Side-chain recognition between an antibody Fv and a 7TM-DISM domain protein

A site built from beta strands and their adjoining loops poses a mixed chemical problem. Hydrocarbon and aromatic side chains lie among hydroxyls, carboxylates and exposed backbone, so a binder has to fit a varied surface while compensating the polar groups it takes out of water. The site considered here belongs to a 7TM-DISM receptor extracellular domain-containing protein from Gammaproteobacteria, and the binder is an antibody Fv of 234 residues.

Target sequence: MPLLISLLLLMLSLGTQAEEIPDNEVLTLDDPIPGSLYLEFTDADDLLPKIGDFKIISSLFMSNQLGERWATMTILNQSSSQRLLDRKYIVALFADGEKRHPVDIEHTFYGKEQITLIINFGKSKFPILRTEVRN

Starting Fv: VH: QVQLVQSGAEVKKPGSSVKVSCKASGGNFLGSRISWVRQAPGQGLEYLGWILPVLDHTKYNEKFKGRVTITADKSTSTAYMELSSLRSEDTAVYYCARLRDYYAVRKDRDYWGQGTMVTVSS VL: DVVMTQSPLSLPVTLGQPASISCRSSQSLFLVNGNNDLYWFQQRPGQSPRRLIYKASKRASGVPDRFSGSGSGTDFTLKISRVEAEDVGVYYCMQYVKQIATFGQGTKLEIK

A model of the two together, with the target as the first chain:
């Protein structure tokens, strides 16, 4: 009886082991783009910031061994009212000249709120060079 | 699965400080926002603040005004909460938790440490 | 600060009967996308809390469908359609406005 109860409790305590993130999914920081070298791409001008409610304060680029390209982005809602940030407001320029929206993003900002989001831009062999807000 | 394992119980004297550790495993520590929550005996939950390790970015509940410091060690995937100038009313179980996932495409799940009892007496 | 007020603070319930817990916030939690920035947590005796409901009405993974959340703006409700013995514990509403959470006082659910 005591042994059966102990075995049952052990089985219950083992029921939900934490799953580790595979090494190829672990995000690591990308090297910074050299400040003295600027690469111009055919459509770079289309990524220029527009006047609007959202402002990118900073971006930090990350990737994993699967080739997923992510950014930790600090974004400010400059409006005094709530604003919904969705994927169409954000664009990343990649080193191969490709422009992409995030895979999937939706976040509501309170008025004047600054939020840091971790945003997936999908798989690419090329790093992200910069991110911009399109309003 | 993310797992959060906290340091053991502590007994402290008033006026001293305590530093509770929270080791994360099974997840992306850099991008995981780690929150700290406490619960005094027989009372409700109280939020202390959070850290985002990738930026060393923190935010604190103003109630604890300068007494709480939250840090992270990226090399060991460990977050820390230090509470200074301890008083008897700081006696509580202290939890680390991931309460809200700011990953744009990951499912929103919560994870909690087992809790650390901190007793402030005499 | 956003103040969260729960009612009742003690809730004795007969096994198999419904239970209802009210939560009121001092400011609106309504978001322009139609969701509300309101969460419900359960803490069973001797355990860490766990999330039951997010965005006021969405069940977290692994939460039985007898739990439901409703409400909008400042008034929110957690319902348990048929209380089971495992539902004993304390229930908290929580908000996360400006990235600092505050919790309600808690509602202790007990079986009569």
């Amino acid at each position: 009886m005591p042994l059966l109860i102990s075995l049952l409790l052990l089985m219950l305590s083992l029921g939900t082991q934490a799953e580790e993130i595979p090494d190829n999914e672990v995000l690591t920081l990308d090297d910074p783009i050299p400040g003295s070298l600027y690469l111009e791409f055919t459509d770079a001008d289309d990524l220029l910031p527009k006047i609007g409610d959202f402002k990118i304060i900073s971006s930090l680029f990350m990737s994993n061994q699967l080739g997923e390209r992510w950014a930790t982005m600090t974004i400010l809602n400059q409006s005094s009212s709530q604003r919904l940030l969705d994927r169409k407001y954000i664009v990343a320029l990649f080193a191969d000249g490709e422009k992409r929206h995030p895979v999937d993003i939706e976040h509501t900002f309170y008025g004047k709120e600054q939020i840091t989001l971790i945003i997936n831009f999908g798989k690419s062999k090329f790093p992200i060079l910069r991110t911009e807000v399109r309003n | 699965q993310v797992q959060l394992v906290q340091s053991g119980a502590e007994v402290k004297k008033p006026g001293s400080s305590v530093k509770v550790s929270c080791k994360a495993s099974g997840g992306n520590f850099l991008g995981s926002r780690i929150s700290w929550v406490r619960q005094a005996p027989g009372q409700g939950l109280e939020y202390l603040g959070w850290i985002l390790p990738v930026l060393d970015h923190t935010k604190y509940n103003e109630k604890f005004k300068g007494r709480v410091t939250i840090t992270a060690d990226k090399s060991t995937s460990t977050a820390y909460m230090e509470l200074s100038s301890l008083r008897s009313e700081d006696t509580a179980v202290y939890y680390c938790a991931r309460l809200r996932d700011y990953y744009a495409v990951r499912k929103d799940r919560d994870y909690w440490g087992q809790g650390t009892m901190v007793t402030v007496s005499s | 600060d956003v103040v969260m007020t729960q009612s009742p603070l003690s809730l004795p319930v007969t096994l198999g009967q419904p239970a209802s817990i009210s939560c009121r916030s001092s400011q609106s939690l309504f978001l322009v996308n139609g969701n509300n920035d309101l969460y419900w947590f359960q803490q069973r005796p001797g355990q860490s809390p766990r999330r039951l409901i997010y965005k006021a009405s969405k069940r977290a993974s692994g939460v039985p469908d007898r739990f439901s959340g409703s409400g909008s703006g400042t008034d929110f409700t957690l319902k348990i359609s048929r209380v089971e013995a495992e539902d004993v514990g304390v229930y908290y509403c929580m908000q996360y406005v400006k990235q600092i959470a505050t919790f309600g006082q808690g509602t202790k659910l007990e079986i009569k």

All structures and outcomes are computed rather than measured, with each change in binding reflecting how a structure prediction rates the variant's interface. Binder residues carry H: for the heavy chain or L: for the light chain, and target residues have no prefix. Numbering is sequential along each chain. Each variant is compared with its parent, the best design up to that point.

In the starting complex, CDR-H2 and CDR-H3 rest against strand residues including L60, W70, T72, T116 and I118, while CDR-H1 runs beside E25, V26 and L27. The light chain meets Q82, L84, E106 and T108, and both CDR-L1 and CDR-L3 touch the loop residue Y110.

Introduced into the starting design, H:L52→H produces a large predicted loss in binding. The CDR-H2 leucine lies against T116, whereas the histidine variant cannot be placed on the target with confidence. A flat, polar imidazole is probably a poor substitute for a branched hydrocarbon at this spot. The leucine stays.

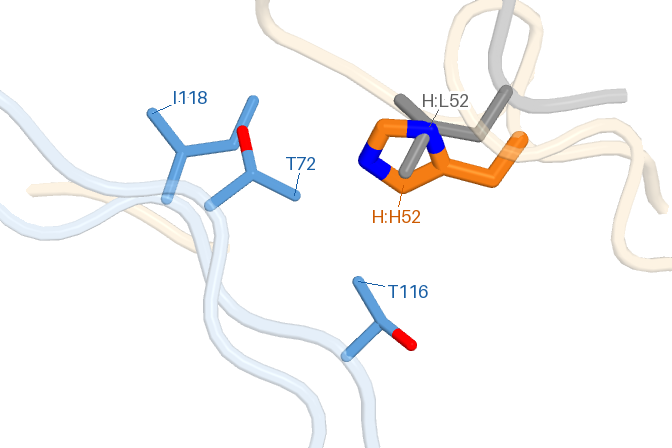
H:L52→H near T72, T116 and I118, with the old side chain in gray, the new one in orange and target residues in blue. In every panel, a dashed line is a polar contact in that particular model; the text goes by what most predictions agree on, which may be fewer bonds.

With H:G27→R in CDR-H1, predicted affinity is about maintained. The glycine only grazes I21. The arginine packs against E25, forms a salt bridge with E68 and shares a backbone hydrogen bond with L27. Its neighbor H:N28, however, gives up both its packing against V26 and its hydrogen bond to the L27 backbone. The gains and losses may cancel, and the mutation is not carried forward.

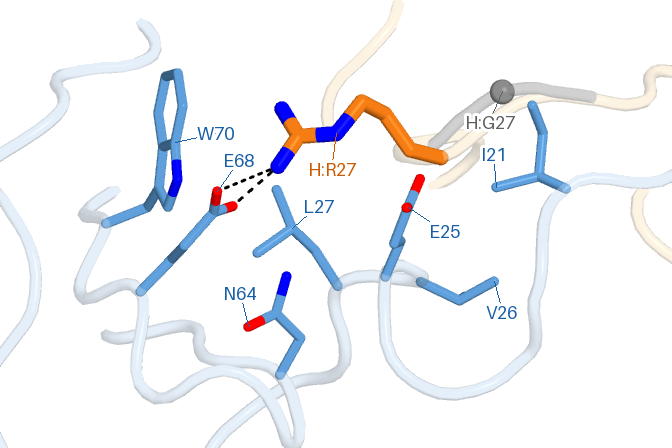
H:G27→R with I21, E25, V26, L27, N64, E68 and W70, the old binder laid onto the new pose.

Think of H:G26→A as a neutral mutation for predicted binding. This CDR-H1 glycine brushes I21, and the alanine makes similarly faint contact with E20. The added methyl group seems to find little to bury itself against, so the parent is unchanged.

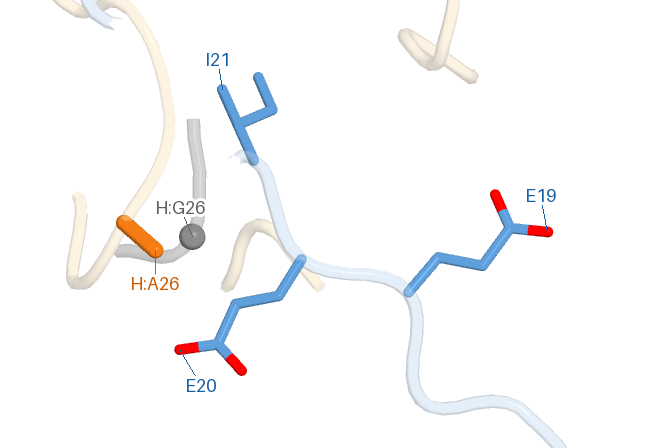
H:G26→A beside E19, E20 and I21.

If the parent is mutated by H:L52→S, it is expected to bind far less strongly. The leucine's packing against T116 gives way to a complex with no reliable geometry. Small serine and larger histidine fare alike here, which suggests that the nonpolar surface and shape of leucine are what matter. Leucine is again retained.

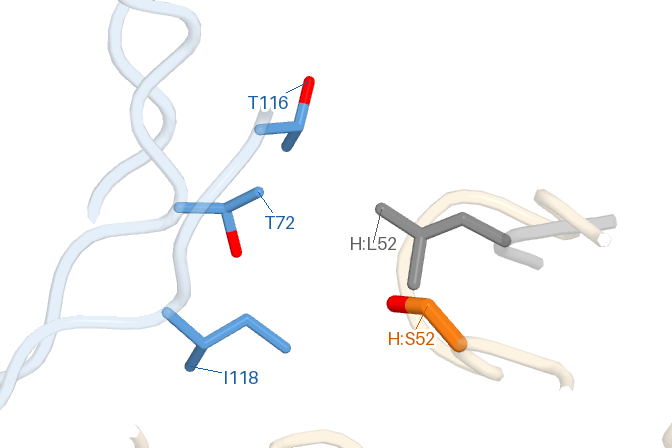
H:L52→S with T72, T116 and I118.

Introduce L:L31→Y and the result is a steep decline in modelled binding. In the parent, this CDR-L1 leucine sits against both T108 and Y110. With tyrosine, the binding mode becomes uncertain. A longer, rigid ring may be unable to reproduce the leucine's fit to those side chains, and the variant is set aside.

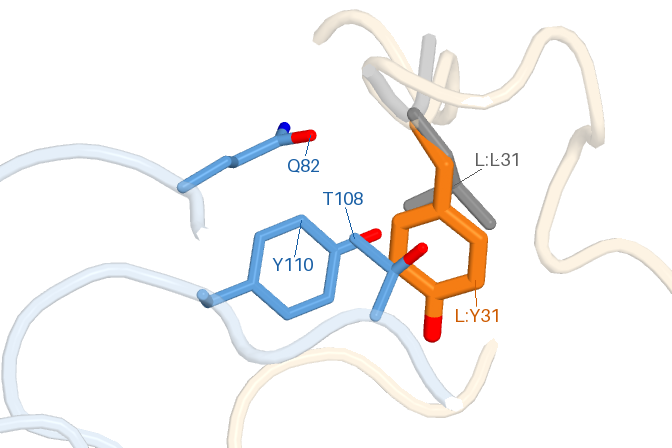
L:L31→Y near Q82, T108 and Y110.

The L:V97→L variant is predicted to bind less tightly than the parent. The CDR-L3 valine packs against Y110, and no dependable pose emerges for its replacement. Both residues are aliphatic, so the likely difficulty is steric: leucine adds a carbon and moves the branch point outward. Valine is kept.

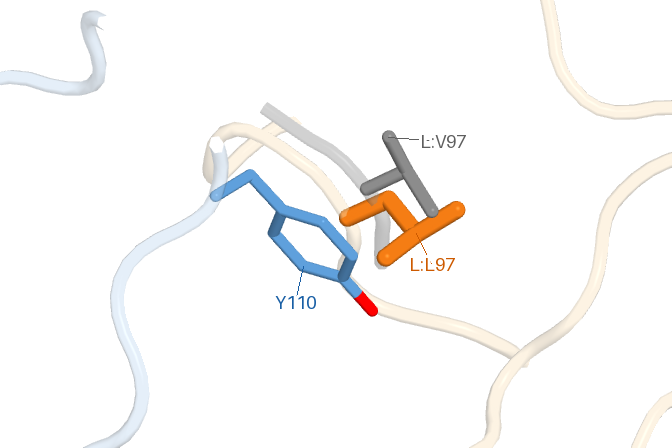
L:V97→L beside Y110.

Placed in the parent, L:K98→L produces a large loss in computed binding. The CDR-L3 lysine makes only glancing contact with Y110 and E113, and the leucine variant has no well-defined position on the target. Such light contacts do not explain the size of the loss, although a positive charge near E113 may be useful even without a steady salt bridge. The parent stands.

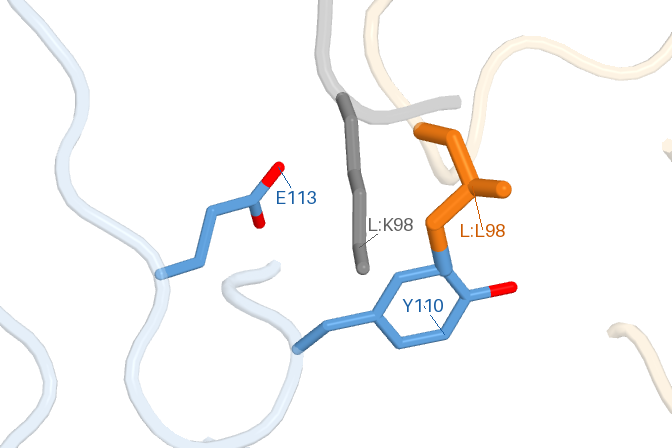
L:K98→L with Y110 and E113.

For H:G26→W, modelled affinity remains about the same. Despite its bulk, tryptophan merely skims I21, as the glycine does, while H:N28 loses its contact with V26 and its hydrogen bond to the L27 backbone. Together with the alanine result, this suggests that H:G26 lies at the rim of the interface, with room for a side chain but little to gain from one. The mutation is not adopted.

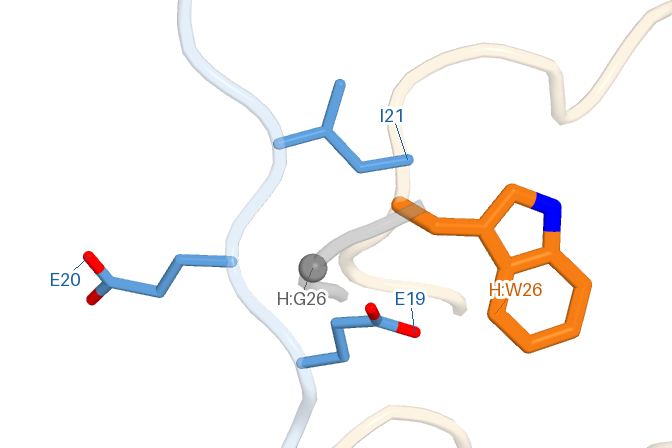
H:G26→W beside E19, E20 and I21.

H:G27→Y can be thought of as a severe downgrade to predicted binding. The glycine scarcely reaches I21, yet the tyrosine variant no longer docks convincingly. The contacts offer no clear cause. Since arginine is tolerated here, a strict need for glycine is unlikely, and a flexible chain may simply find room where a rigid ring cannot. Glycine remains.

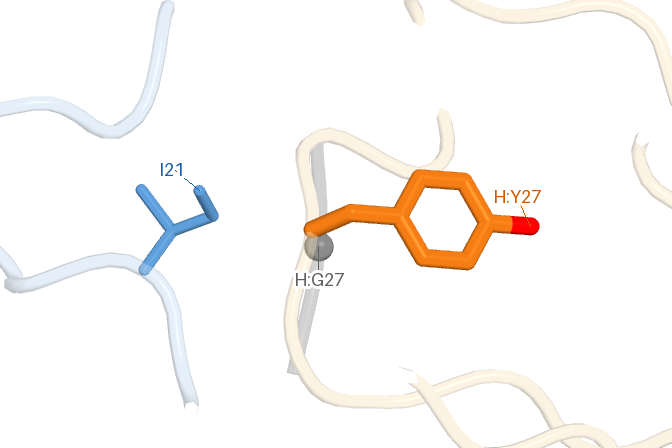
H:G27→Y near I21, the variant laid onto the parent's pose.

If the Fv carries L:D37→W, it is predicted to bind much less strongly. The CDR-L1 aspartate forms a hydrogen bond with Y110, while the tryptophan variant yields no trustworthy arrangement of the partners. An indole cannot accept a hydrogen bond as a carboxylate does, and it may also crowd the other residues around Y110. The aspartate is retained.

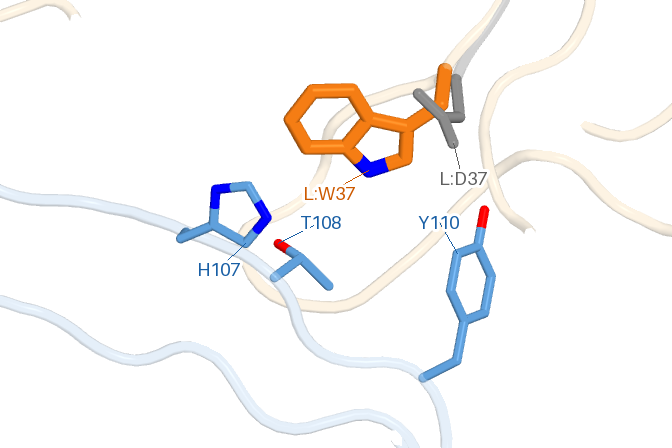
L:D37→W with H107, T108 and Y110, the variant laid onto the parent's pose.

Introduce H:L55→Y and what follows is a sharp decline in expected binding. This CDR-H2 leucine rests on the strand residues L60 and T72. The tyrosine complex is too uncertain for its contacts to be read, but the strand surface plausibly leaves too little space for a longer aromatic side chain with a polar tip. The parent keeps its leucine.

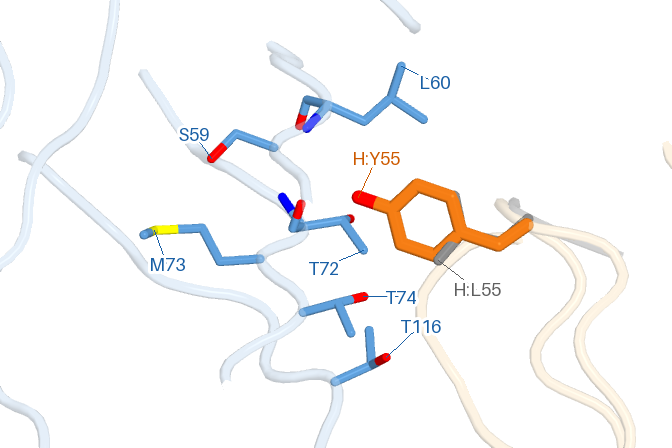
H:L55→Y among S59, L60, T72, M73, T74 and T116, the variant laid onto the parent's pose.

The H:G31→I variant is modelled as binding far more tightly than the parent. Glycine at this CDR-H1 position hardly touches I118, whereas isoleucine packs against L27, M62 and I118. These residues are distant in sequence but form a common hydrophobic patch, and a branched hydrocarbon appears to fill the space that glycine leaves over it. H:N28 again loses its V26 contact and its hydrogen bond to the L27 backbone, apparently at little cost. This variant becomes the parent.

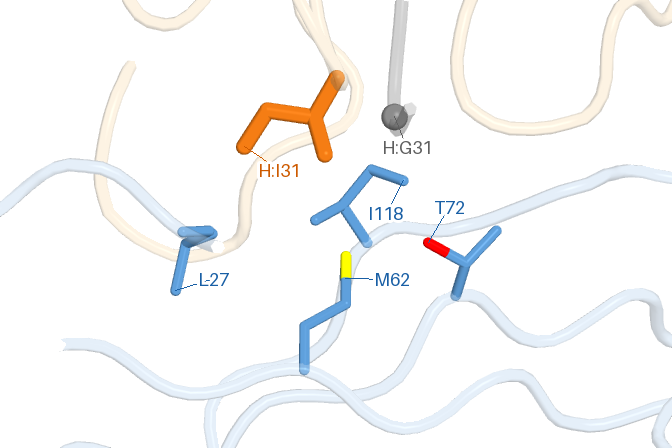
H:G31→I with L27, M62, T72 and I118.

Introduced into this new parent, H:A104→S produces essentially no net change in predicted binding. The CDR-H3 alanine is in marginal contact with D104 and I118, and the serine has no consistent partner on the target. Little packing seems to be lost, and the hydroxyl adds no lasting hydrogen bond across the interface. Alanine stays.

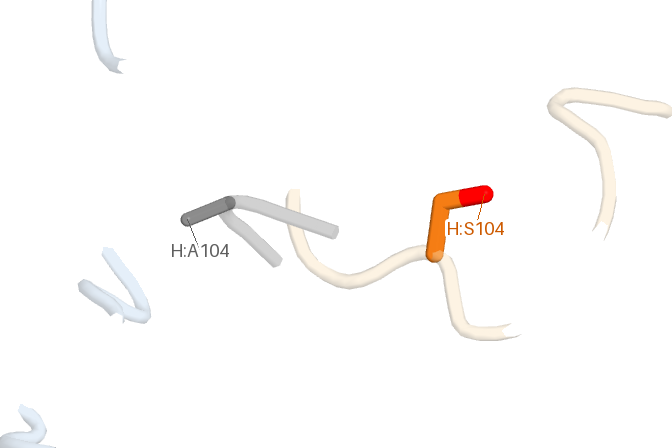
H:A104→S, the old binder laid onto the new pose, with no target residue close enough to be drawn.

With L:L31→I, computed affinity worsens. Leucine reaches both T108 and Y110, but its isomer keeps only T108. Elsewhere, H:N28 gains packing against L27 and a hydrogen bond to its backbone, which evidently does not compensate. Read alongside the tyrosine variant, the result suggests that this position depends on the particular shape of leucine, which is kept.

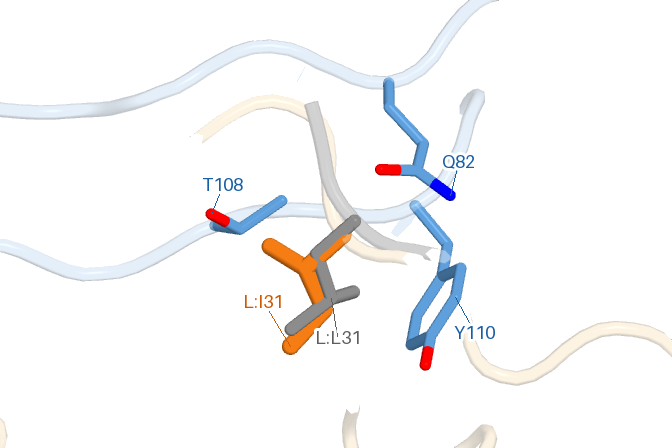
L:L31→I near Q82, T108 and Y110.

Think of L:K98→R as an upgrade to predicted binding. Where lysine only brushes Y110 and E113, arginine packs against Y110 and donates a hydrogen bond to the G111 backbone. The adjacent L:Q99 also gains a hydrogen bond to E113. The guanidinium group preserves the positive charge that leucine removes, and its broad, flat array of donors probably suits this loop better than the tip of lysine. The mutation joins H:G31→I in the parent.

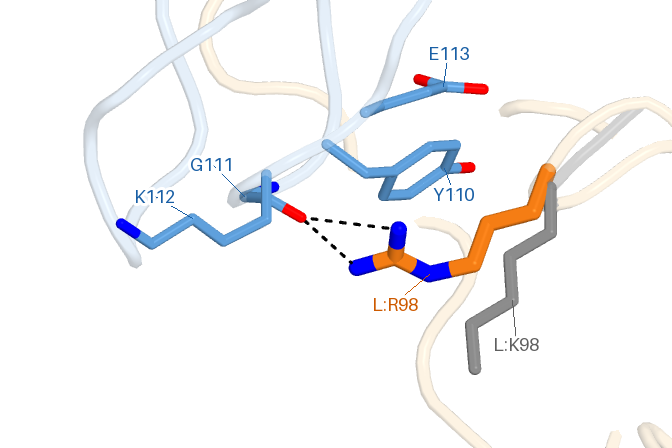
L:K98→R with Y110, G111, K112 and E113.

If this parent is mutated by H:H57→E, it is expected to bind more strongly. The CDR-H2 histidine lies just within reach of T74 and T116, whereas the glutamate forms a hydrogen bond with T116. A carboxylate on a flexible arm is a good acceptor for a threonine hydroxyl, which may account for the gain. The mutation is carried forward.

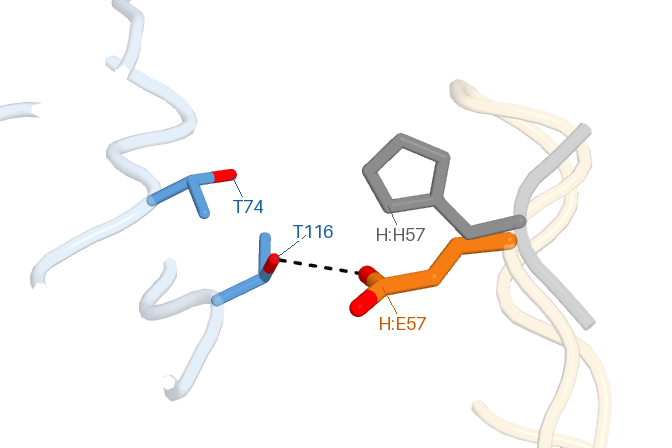
H:H57→E beside T74 and T116.

The best design of the series is H:G31→I + H:H57→E + L:K98→R. Its predicted binding is far better than that of the starting Fv, and its interface is modelled with confidence.

Final Fv: VH: QVQLVQSGAEVKKPGSSVKVSCKASGGNFLISRISWVRQAPGQGLEYLGWILPVLDETKYNEKFKGRVTITADKSTSTAYMELSSLRSEDTAVYYCARLRDYYAVRKDRDYWGQGTMVTVSS VL: DVVMTQSPLSLPVTLGQPASISCRSSQSLFLVNGNNDLYWFQQRPGQSPRRLIYKASKRASGVPDRFSGSGSGTDFTLKISRVEAEDVGVYYCMQYVRQIATFGQGTKLEIK

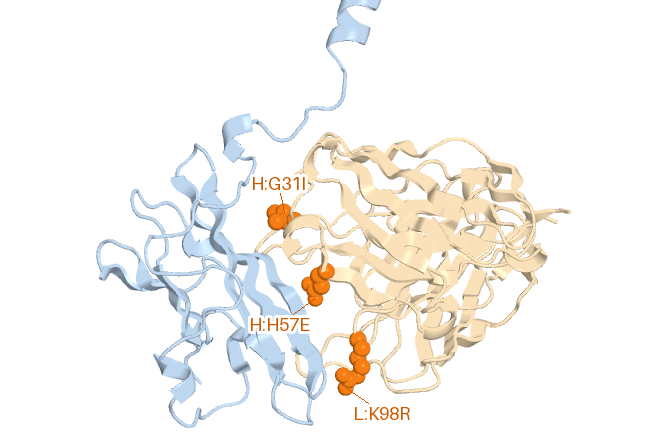
The whole final complex, with the target in pale blue, the binder in pale orange and the side chains that differ from the start as orange spheres.

On the heavy-chain side, the predictions favor branched aliphatic residues over the target's strands and the adjoining loop. H:I31 covers L27, M62 and I118, H:L52 rests on T116, and H:L55 meets L60 and T116 in the final complex. T116 also takes polar partners, with hydrogen bonds from H:E57 and, at its backbone, from H:R33. H:V54 packs against L29 and T72, H:Y103 lies on W70, and H:Y102 covers H107, I115 and L117 while pairing with the I118 backbone. No variant tests H:R33, H:V54 or these tyrosines, so their roles rest on the modelled structure alone.

On the light-chain side, the predictions favor a close fit around Y110: leucine at L:31, the smaller valine at L:97, a compact hydrogen-bond acceptor at L:37 and arginine at L:98, with L:Q99 bonding to E113 and the Q114 backbone.

They disfavor polar replacements at H:52, leucine in place of the cation at L:98, and large aromatic rings at H:27, H:55, L:31 and L:37. Near Y110, even conservative aliphatic exchanges carry a predicted cost, while the substitutions tried at the peripheral H:26 and H:104 make little difference. Overall, the predictions favor a binder that covers the hydrophobic patch, preserves the shapes that already fit and supplies hydrogen-bond partners for the polar groups alongside.